# Exploring a minibinder against a fungal NAD(P)-binding protein

The target is an NAD(P)-binding protein from fungi.

Target sequence: MASSIPVILCGRTEGIGAGVIEALKPEIEVIHFILTPEAGKNQIPALLKGDKNVLSDSGLGSKNYERTAEALLLGAGYSEEEIEEMREASKEVKGVPWLRPDTEKPAPPLGPEYGKALVARIKETMNGLAEKGEMGQDAVVWY

Starting binder sequence: PSLREALEIIAEVVLKELGVPERKQEIEPLGRNTYVATAELPLDQEVSDEIMRRLRRSFRARNAEIEEYVVYELEGLKFWQADIKFS

A model of the two together, with the target as the first chain:
């Protein structure tokens, strides 16, 4: 129906990342998957500038580099310091929201619905940003 | 422990007792001292009572408890998932 929102997904494992990518469809297209903070520091600024030749360390993501990411989605396994480093490396590029999990919210139940619930929180947060016209701001947003 | 320390402890114990390498694990903070660990298992690997006893013992040696765990399959993959609380 509506076109998808292109994003970069930062995770730690490809198996879990693949499941998250599938669950985000069709509303959200993960064009590129980041596995480490070091990769993020190098690859995120290039991707946000529209560089179509960025090499990925992962087979995940659509790799549709004709699109430029409109948000970053981060898993909980990235520390505050790591995120600060990645954001500092990207401070001179056009801003997008960086979505981080809100660890003060109640956790979903364990099991196959755990990941789906977190994806639903991501989608709700992204829809809220879009409705408020806040996609294009350089901000940390909590999901 | 710090986020980094907790991630290292959980990854080490999960590797030791389940044989799951770090690249097949995702560990997420759930609160102040609680983490959700998710590990991708081979489809034919069972998580026996003996394996769970060893996991609990290894976590207890690091001042952590498994509060709850599940083993489930999703989209052709098998996962062990637990919430782990540090004291």
């Amino acid at each position: 129906m509506a076109s998808s929102i292109p994003v970069i997904l930062c995770g730690r494992t490809e198996g879990i990342g693949a499941g998250v990518i599938e669950a985000l469809k069709p509303e959200i297209e993960v064009i590129h998957f980041i596995l480490t903070p070091e990769a993020g520091k190098n690859q995120i600024p290039a991707l946000l500038k529209g560089d179509k030749n960025v090499l990925s360390d992962s087979g995940l993501g659509s790799k549709n580099y004709e699109r430029t990411a409109e948000a970053l989605l981060l898993g909980a396994g990235y520390s505050e310091e790591e995120i600060e480093e990645m954001r500092e490396a990207s401070k001179e590029v056009k801003g997008v929201p960086w979505l981080r999990p809100d660890t003060e919210k109640p956790a979903p139940p364990l099991g196959p619905e755990y990941g789906k619930a977190l994806v639903a929180r991501i989608k709700e947060t992204m829809n809220g940003l879009a409705e408020k016209g806040e996609m294009g701001q350089d901000a940390v947003v909590w999901y | 422990p710090s986020l980094r320390e907790a991630l290292e402890i959980i990854a080490e114990v999960v590797l030791k007792e389940l044989g799951v390498p770090e690249r097949k694990q995702e560990i997420e903070p759930l609160g102040r001292n609680t983490y959700v660990a998710t590990a991708e298992l081979p489809l034919d690997q069972e998580v026996s009572d003996e394996i769970m006893r060893r996991l609990r013992r290894s976590f207890r040696a690091r001042n952590a408890e498994i509060e709850e765990y599940v083993v489930y399959e999703l989209e052709g993959l098998k996962f062990w998932q637990a919430d782990i609380k540090f004291s």

All structures and binding changes described here are computer predictions, not lab measurements.

## S to N at position 87

The first variant changes the binder's last residue, S to N at position 87, and predicted binding is essentially unchanged. Neither side chain makes a lasting contact with the target, so the interface probably feels little difference. The starting design stays.

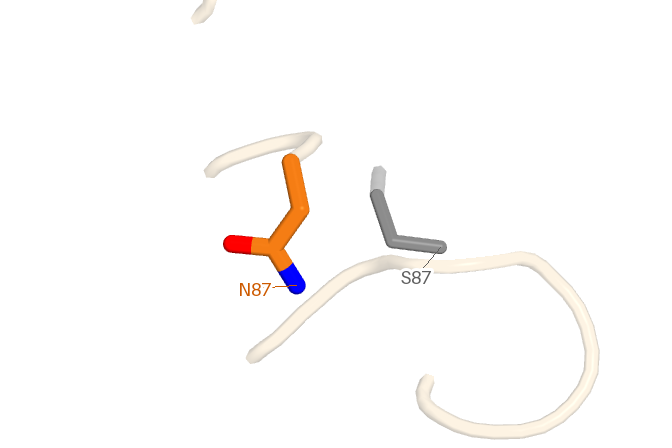
S to N at position 87, with the old side chain gray and the new one orange; target residues, blue in close-ups, are too distant to appear. Each close-up shows one of several predicted models, with close polar atoms joined by dashes; a bond that most other predictions lack is treated as absent in the text.

## L to V at position 30

Predicted binding improves with L to V at position 30. This binder loop residue rests against the target's A107 both before and after. The shorter hydrophobic side chain may fit more comfortably, though the contacts do not explain the gain. This variant becomes the best design so far, the base for further replacements.

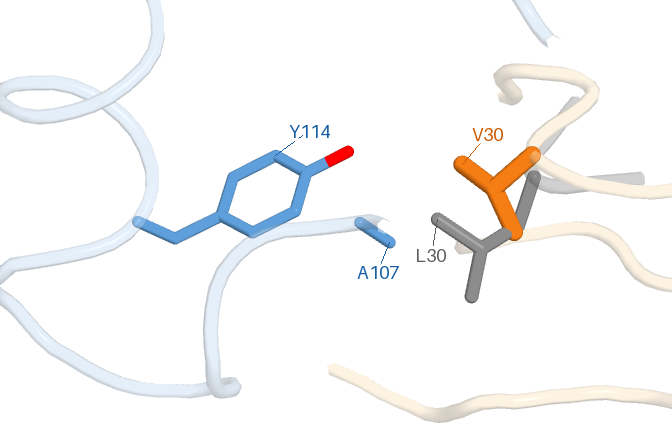
L to V at position 30, beside the target's A107 and Y114.

## Y to N at position 72

Y to N at position 72 sharply reduces predicted binding. Y72, on the binder's third strand, lies against G111 and P112 in a target loop. With asparagine there, the binder can no longer be placed reliably. Glycine and proline offer a good surface for a flat aromatic ring, which a small amide probably cannot cover. Y72 is kept.

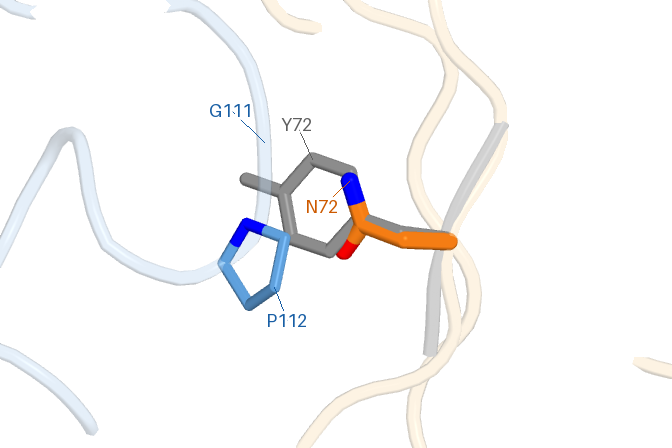
Y to N at position 72, overlaid on the earlier pose, with the target's G111 and P112.

## E to I at position 28

With E to I at position 28, predicted binding is reduced. E28, on the binder's first strand, touches the target's A76 and Y114 and forms a hydrogen bond to Y114. Isoleucine keeps only the A76 contact. The lost bond need not be the cause, since a bulky, branched hydrophobic side chain may simply suit this spot poorly. The replacement is dropped.

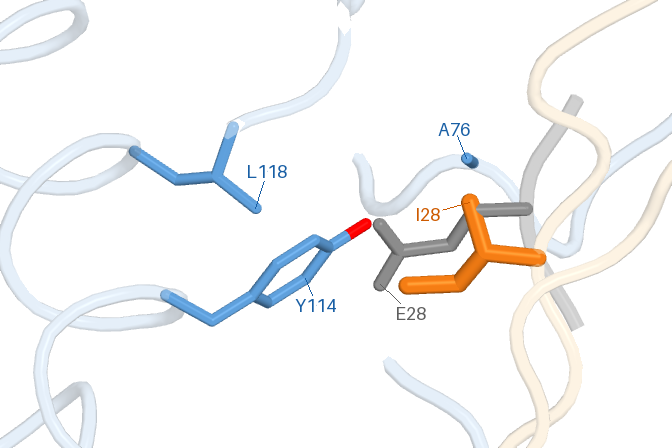
E to I at position 28, near the target's A76, Y114 and L118.

## E to K at position 26

A large reduction in predicted binding follows E to K at position 26. From the binder's first strand, E26 hydrogen-bonds to the backbone of the target's R12 and leans on its I16. Lysine holds no consistent contact, and the binder docks differently. Glutamate can accept a bond from a backbone NH while lysine cannot, which plausibly accounts for the loss. E26 stays.

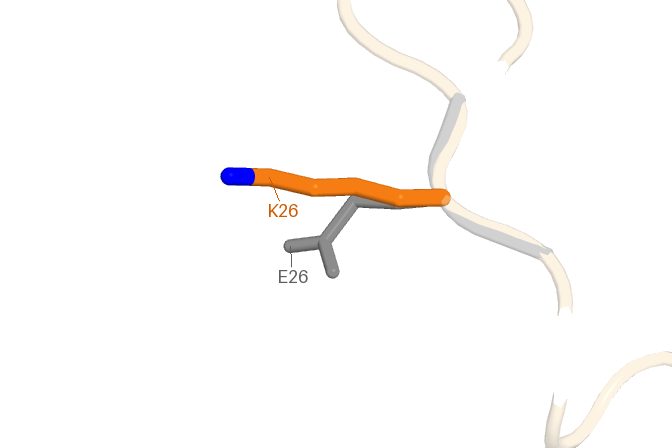
E to K at position 26, with the old binder overlaid on the new pose.

## L to D at position 3 and P to Q at position 29

This variant pairs L to D at position 3 with P to Q at position 29, leaving predicted binding about the same. On the binder's first helix, D3 still touches the target's S79 and adds a hydrogen bond to the backbone of its E80, but sits near that residue's negative charge. On the first strand, Q29 keeps proline's contact with target T103 and loses target A76.

Elsewhere, binder R4 gains a salt bridge to target E81, binder L7 meets target S79, and binder I27 forms a backbone hydrogen bond with target G77. Binder D83 leaves target L110. Gains and losses may cancel, and neither replacement is kept.

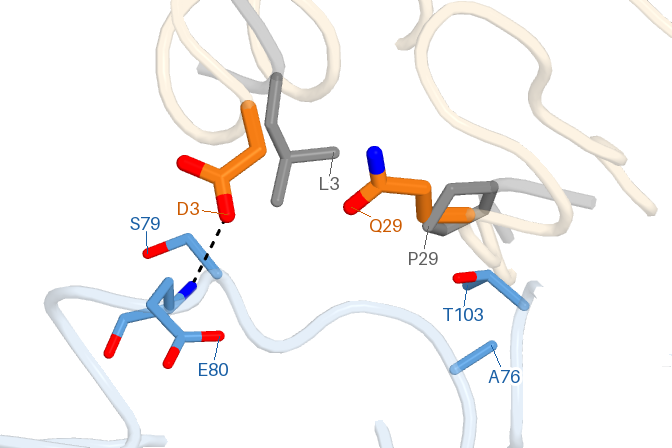
L to D at position 3 and P to Q at position 29, with the target's A76, S79, E80 and T103.

## G to Q at position 31 and Y to S at position 72

Together, G to Q at position 31 and Y to S at position 72 greatly reduce predicted binding. The binder's loop residue G31 only grazes target T103, while its Y72 covers target G111 and P112. The variant has no trustworthy docked position and is discarded. Losing the ring is the likely cause, given the result with asparagine, but Q31 may also contribute.

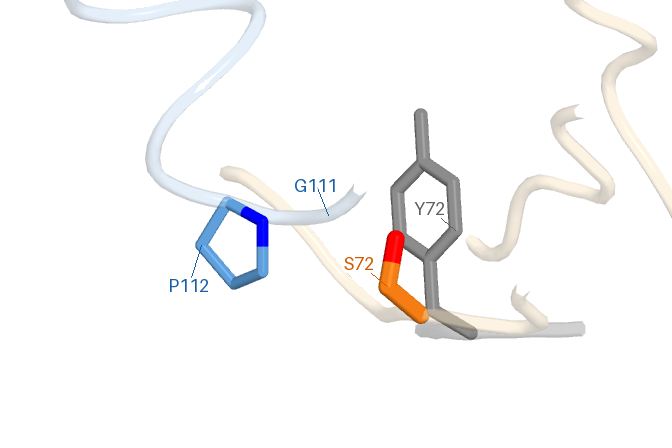
Y to S at position 72, with the target's G111 and P112.

## Y to H at position 69

Predicted binding holds steady after Y to H at position 69. Either ring on the binder's third strand only brushes the target's L110, so the exchange seems to matter little. The design keeps Y69.

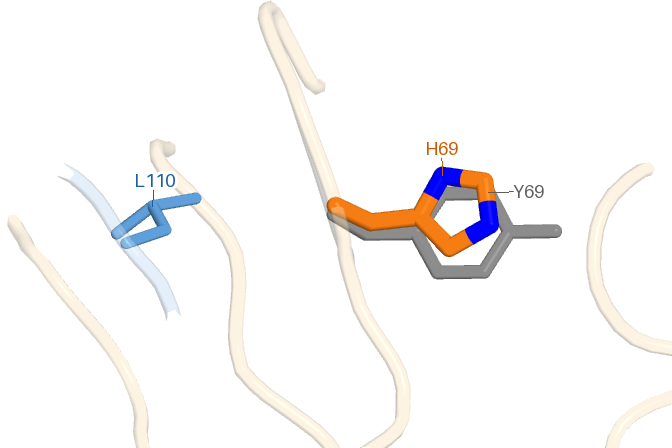
Y to H at position 69, near the target's L110.

## E to V at position 68

E to V at position 68 reduces predicted binding severely. E68, on the binder's third strand, sits against the target's L110. Valine might seem a natural partner for leucine, yet no dependable binding arrangement emerges. The position may need a polar or acidic group, or tolerate branching near the backbone poorly; the contacts do not settle this. E68 remains.

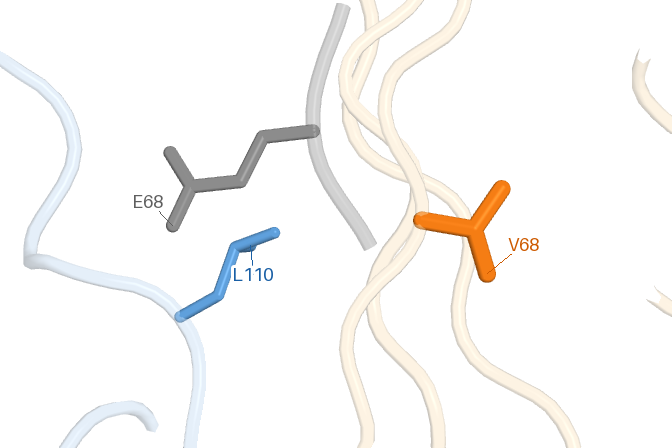
E to V at position 68, overlaid on the earlier pose, with the target's L110.

## Y to D at position 69

Changing Y to D at position 69 reduces predicted binding. Like tyrosine, aspartate has only marginal contact with the target's L110, so the contacts offer no explanation. Aspartate is a poor strand former and may unsettle the binder's sheet where a ring does not. The variant is set aside.

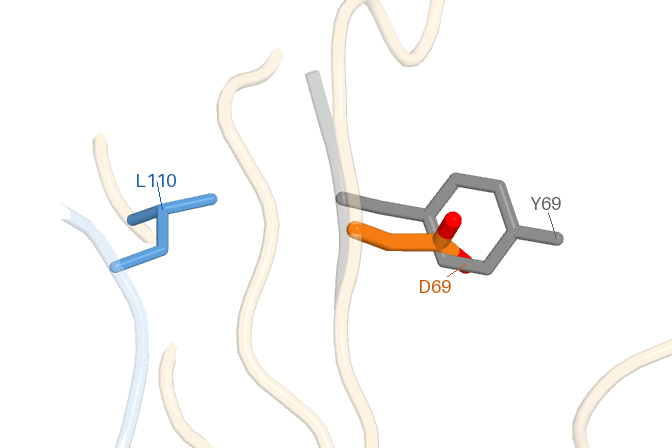
Y to D at position 69, near the target's L110.

## L to R at position 7

With L to R at position 7, predicted binding is greatly improved. L7, on the binder's first helix, hardly reaches the target's G77. The longer arginine hydrogen-bonds to that residue's backbone and forms a salt bridge with target E82, while binder L3 also settles against G77. These additions together appear to outweigh the nearby positive charge of target R12. R7 joins V30 in the best design so far.

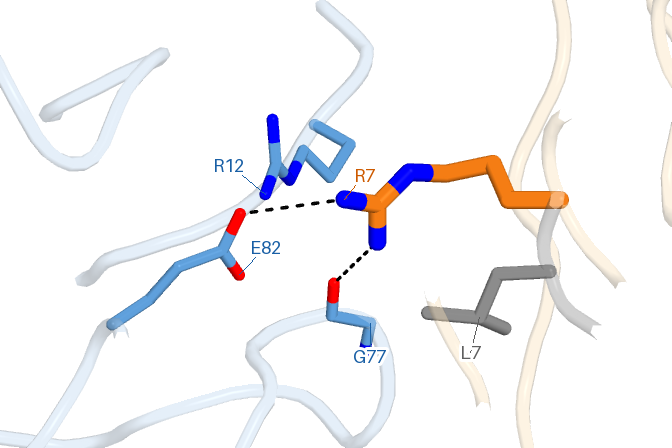
L to R at position 7, with the target's R12, G77 and E82.

## L to D at position 3

Now made alone, L to D at position 3 leaves predicted binding roughly unchanged. Binder L3 rests on the target's G77 and S79, whereas aspartate only skims S79. Binder R7 loses its salt bridge to target E82, but also escapes the charge of target R12 and gains a hydrogen bond to the backbone of target A76. Binder P29 picks up target T103. These shifts may compensate, suggesting that the salt bridge is not essential. L3 stays.

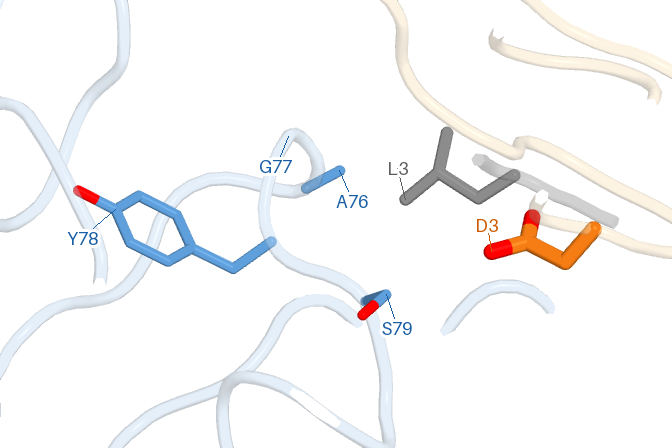
L to D at position 3, with the target's A76, G77, Y78 and S79.

## E to G at position 28 and E to N at position 75

Combining E to G at position 28 with E to N at position 75 improves predicted binding. Binder G28 gives up the packing and hydrogen bond with target Y114 and only lightly touches target A76 and G77, while neighbouring P29 gains target T103. In a binder loop, E75 grazes the target's G19 and E22, and N75 grazes only G19.

Glycine may give the strand room to settle, or removing a negative charge near target E22 may help. Neither replacement is tested alone, so neither can take the credit. Both are carried forward.

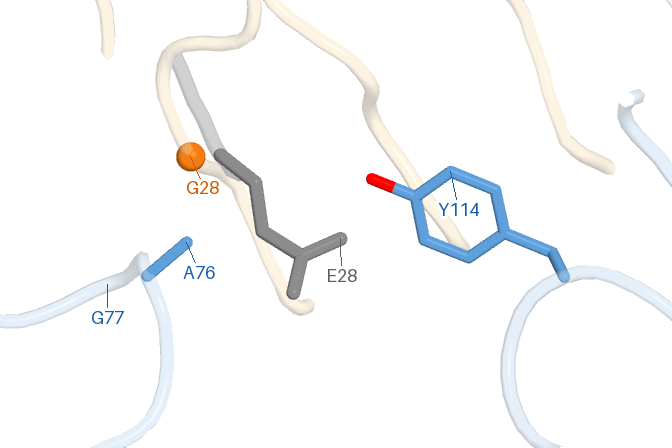
E to G at position 28, with the target's A76, G77 and Y114.

## R to Q at position 7 and Q to T at position 81

R to Q at position 7, made alongside Q to T at position 81, reduces predicted binding. Binder Q7 keeps the hydrogen bond to target G77 but loses the salt bridge to target E82, and binder L3 slips off G77. On the binder's fourth strand, Q81 lies against the target's L110 and Y114 and bonds to the backbone of its G111; the shorter threonine scarcely reaches L110 and G111. Either replacement could be responsible, and both are dropped.

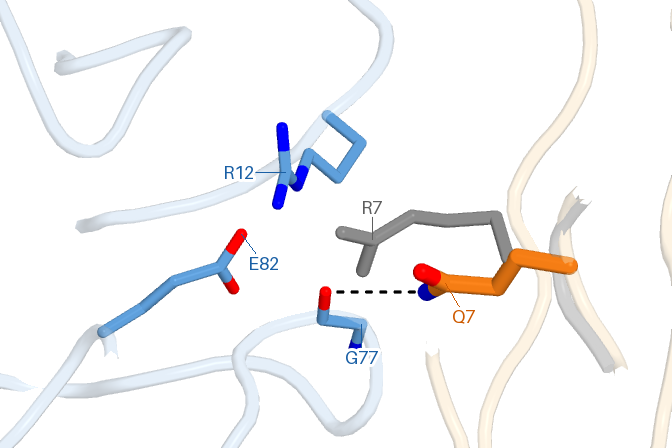
R to Q at position 7, with the target's R12, G77 and E82.

## E to D at position 68

E to D at position 68 has little effect on predicted binding. Aspartate meets the target's L110 as glutamate does. Set beside the valine result, this suggests that acidic or polar character matters more here than length. The design retains E68.

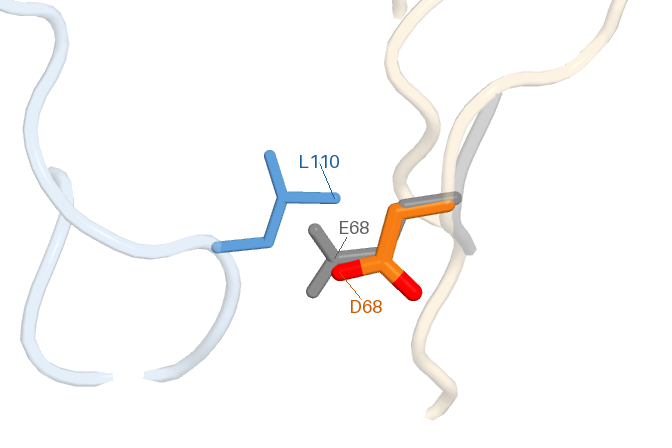
E to D at position 68, beside the target's L110.

## E to R at position 26

After E to R at position 26, predicted binding is reduced. In the best design so far, E26 hydrogen-bonds to the backbone of the target's R12 and T13 and contacts its R12 and I16. Arginine retains only I16. The loss is milder than with lysine, but both point to a need for a hydrogen bond acceptor. E26 is kept.

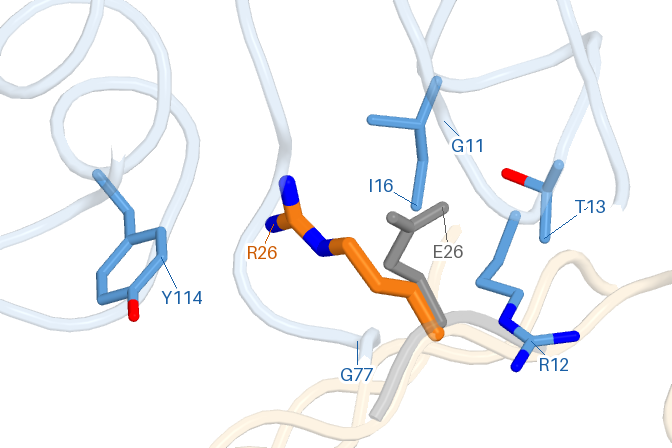
E to R at position 26, with target residues including R12, T13 and I16.

## The final design

The best design overall carries L to R at position 7, E to G at position 28, L to V at position 30 and E to N at position 75. Its predicted binding is greatly improved over the start, and its interface is modelled with confidence.

Final sequence: PSLREAREIIAEVVLKELGVPERKQEIGPVGRNTYVATAELPLDQEVSDEIMRRLRRSFRARNAEIEEYVVYELNGLKFWQADIKFS

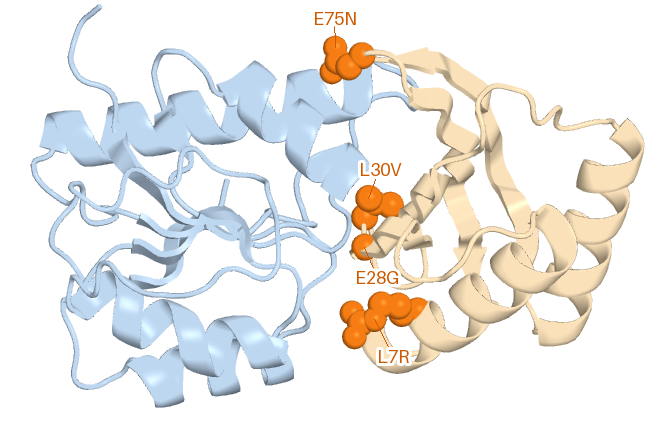
The final complex, with the target pale blue, the binder pale orange and side chains that differ from the start as orange spheres.

## What this target wants from a binder

The predictions favor a sheet that covers the target from L110 to Y114. That means an aromatic ring at binder position 72 and an acidic residue at 68. Binder V36, V70, Q81 and D83 also contact this patch, though none is tested alone. Nearby, valine is preferred to leucine at binder position 30.

At the target's R12 and T13, the predictions favor glutamate at binder position 26 to accept backbone hydrogen bonds. Near the target's G77 and E82, they favor arginine, a long hydrogen bond donor, at binder position 7. Binder G28 and N75 are favored as a pair, while positions 3 and 87 tolerate the replacements tried.

The binder changes predicted to hurt are a small polar residue at 72, a positive charge at 26, valine at 68, isoleucine at 28, aspartate at 69, and Q7 combined with T81.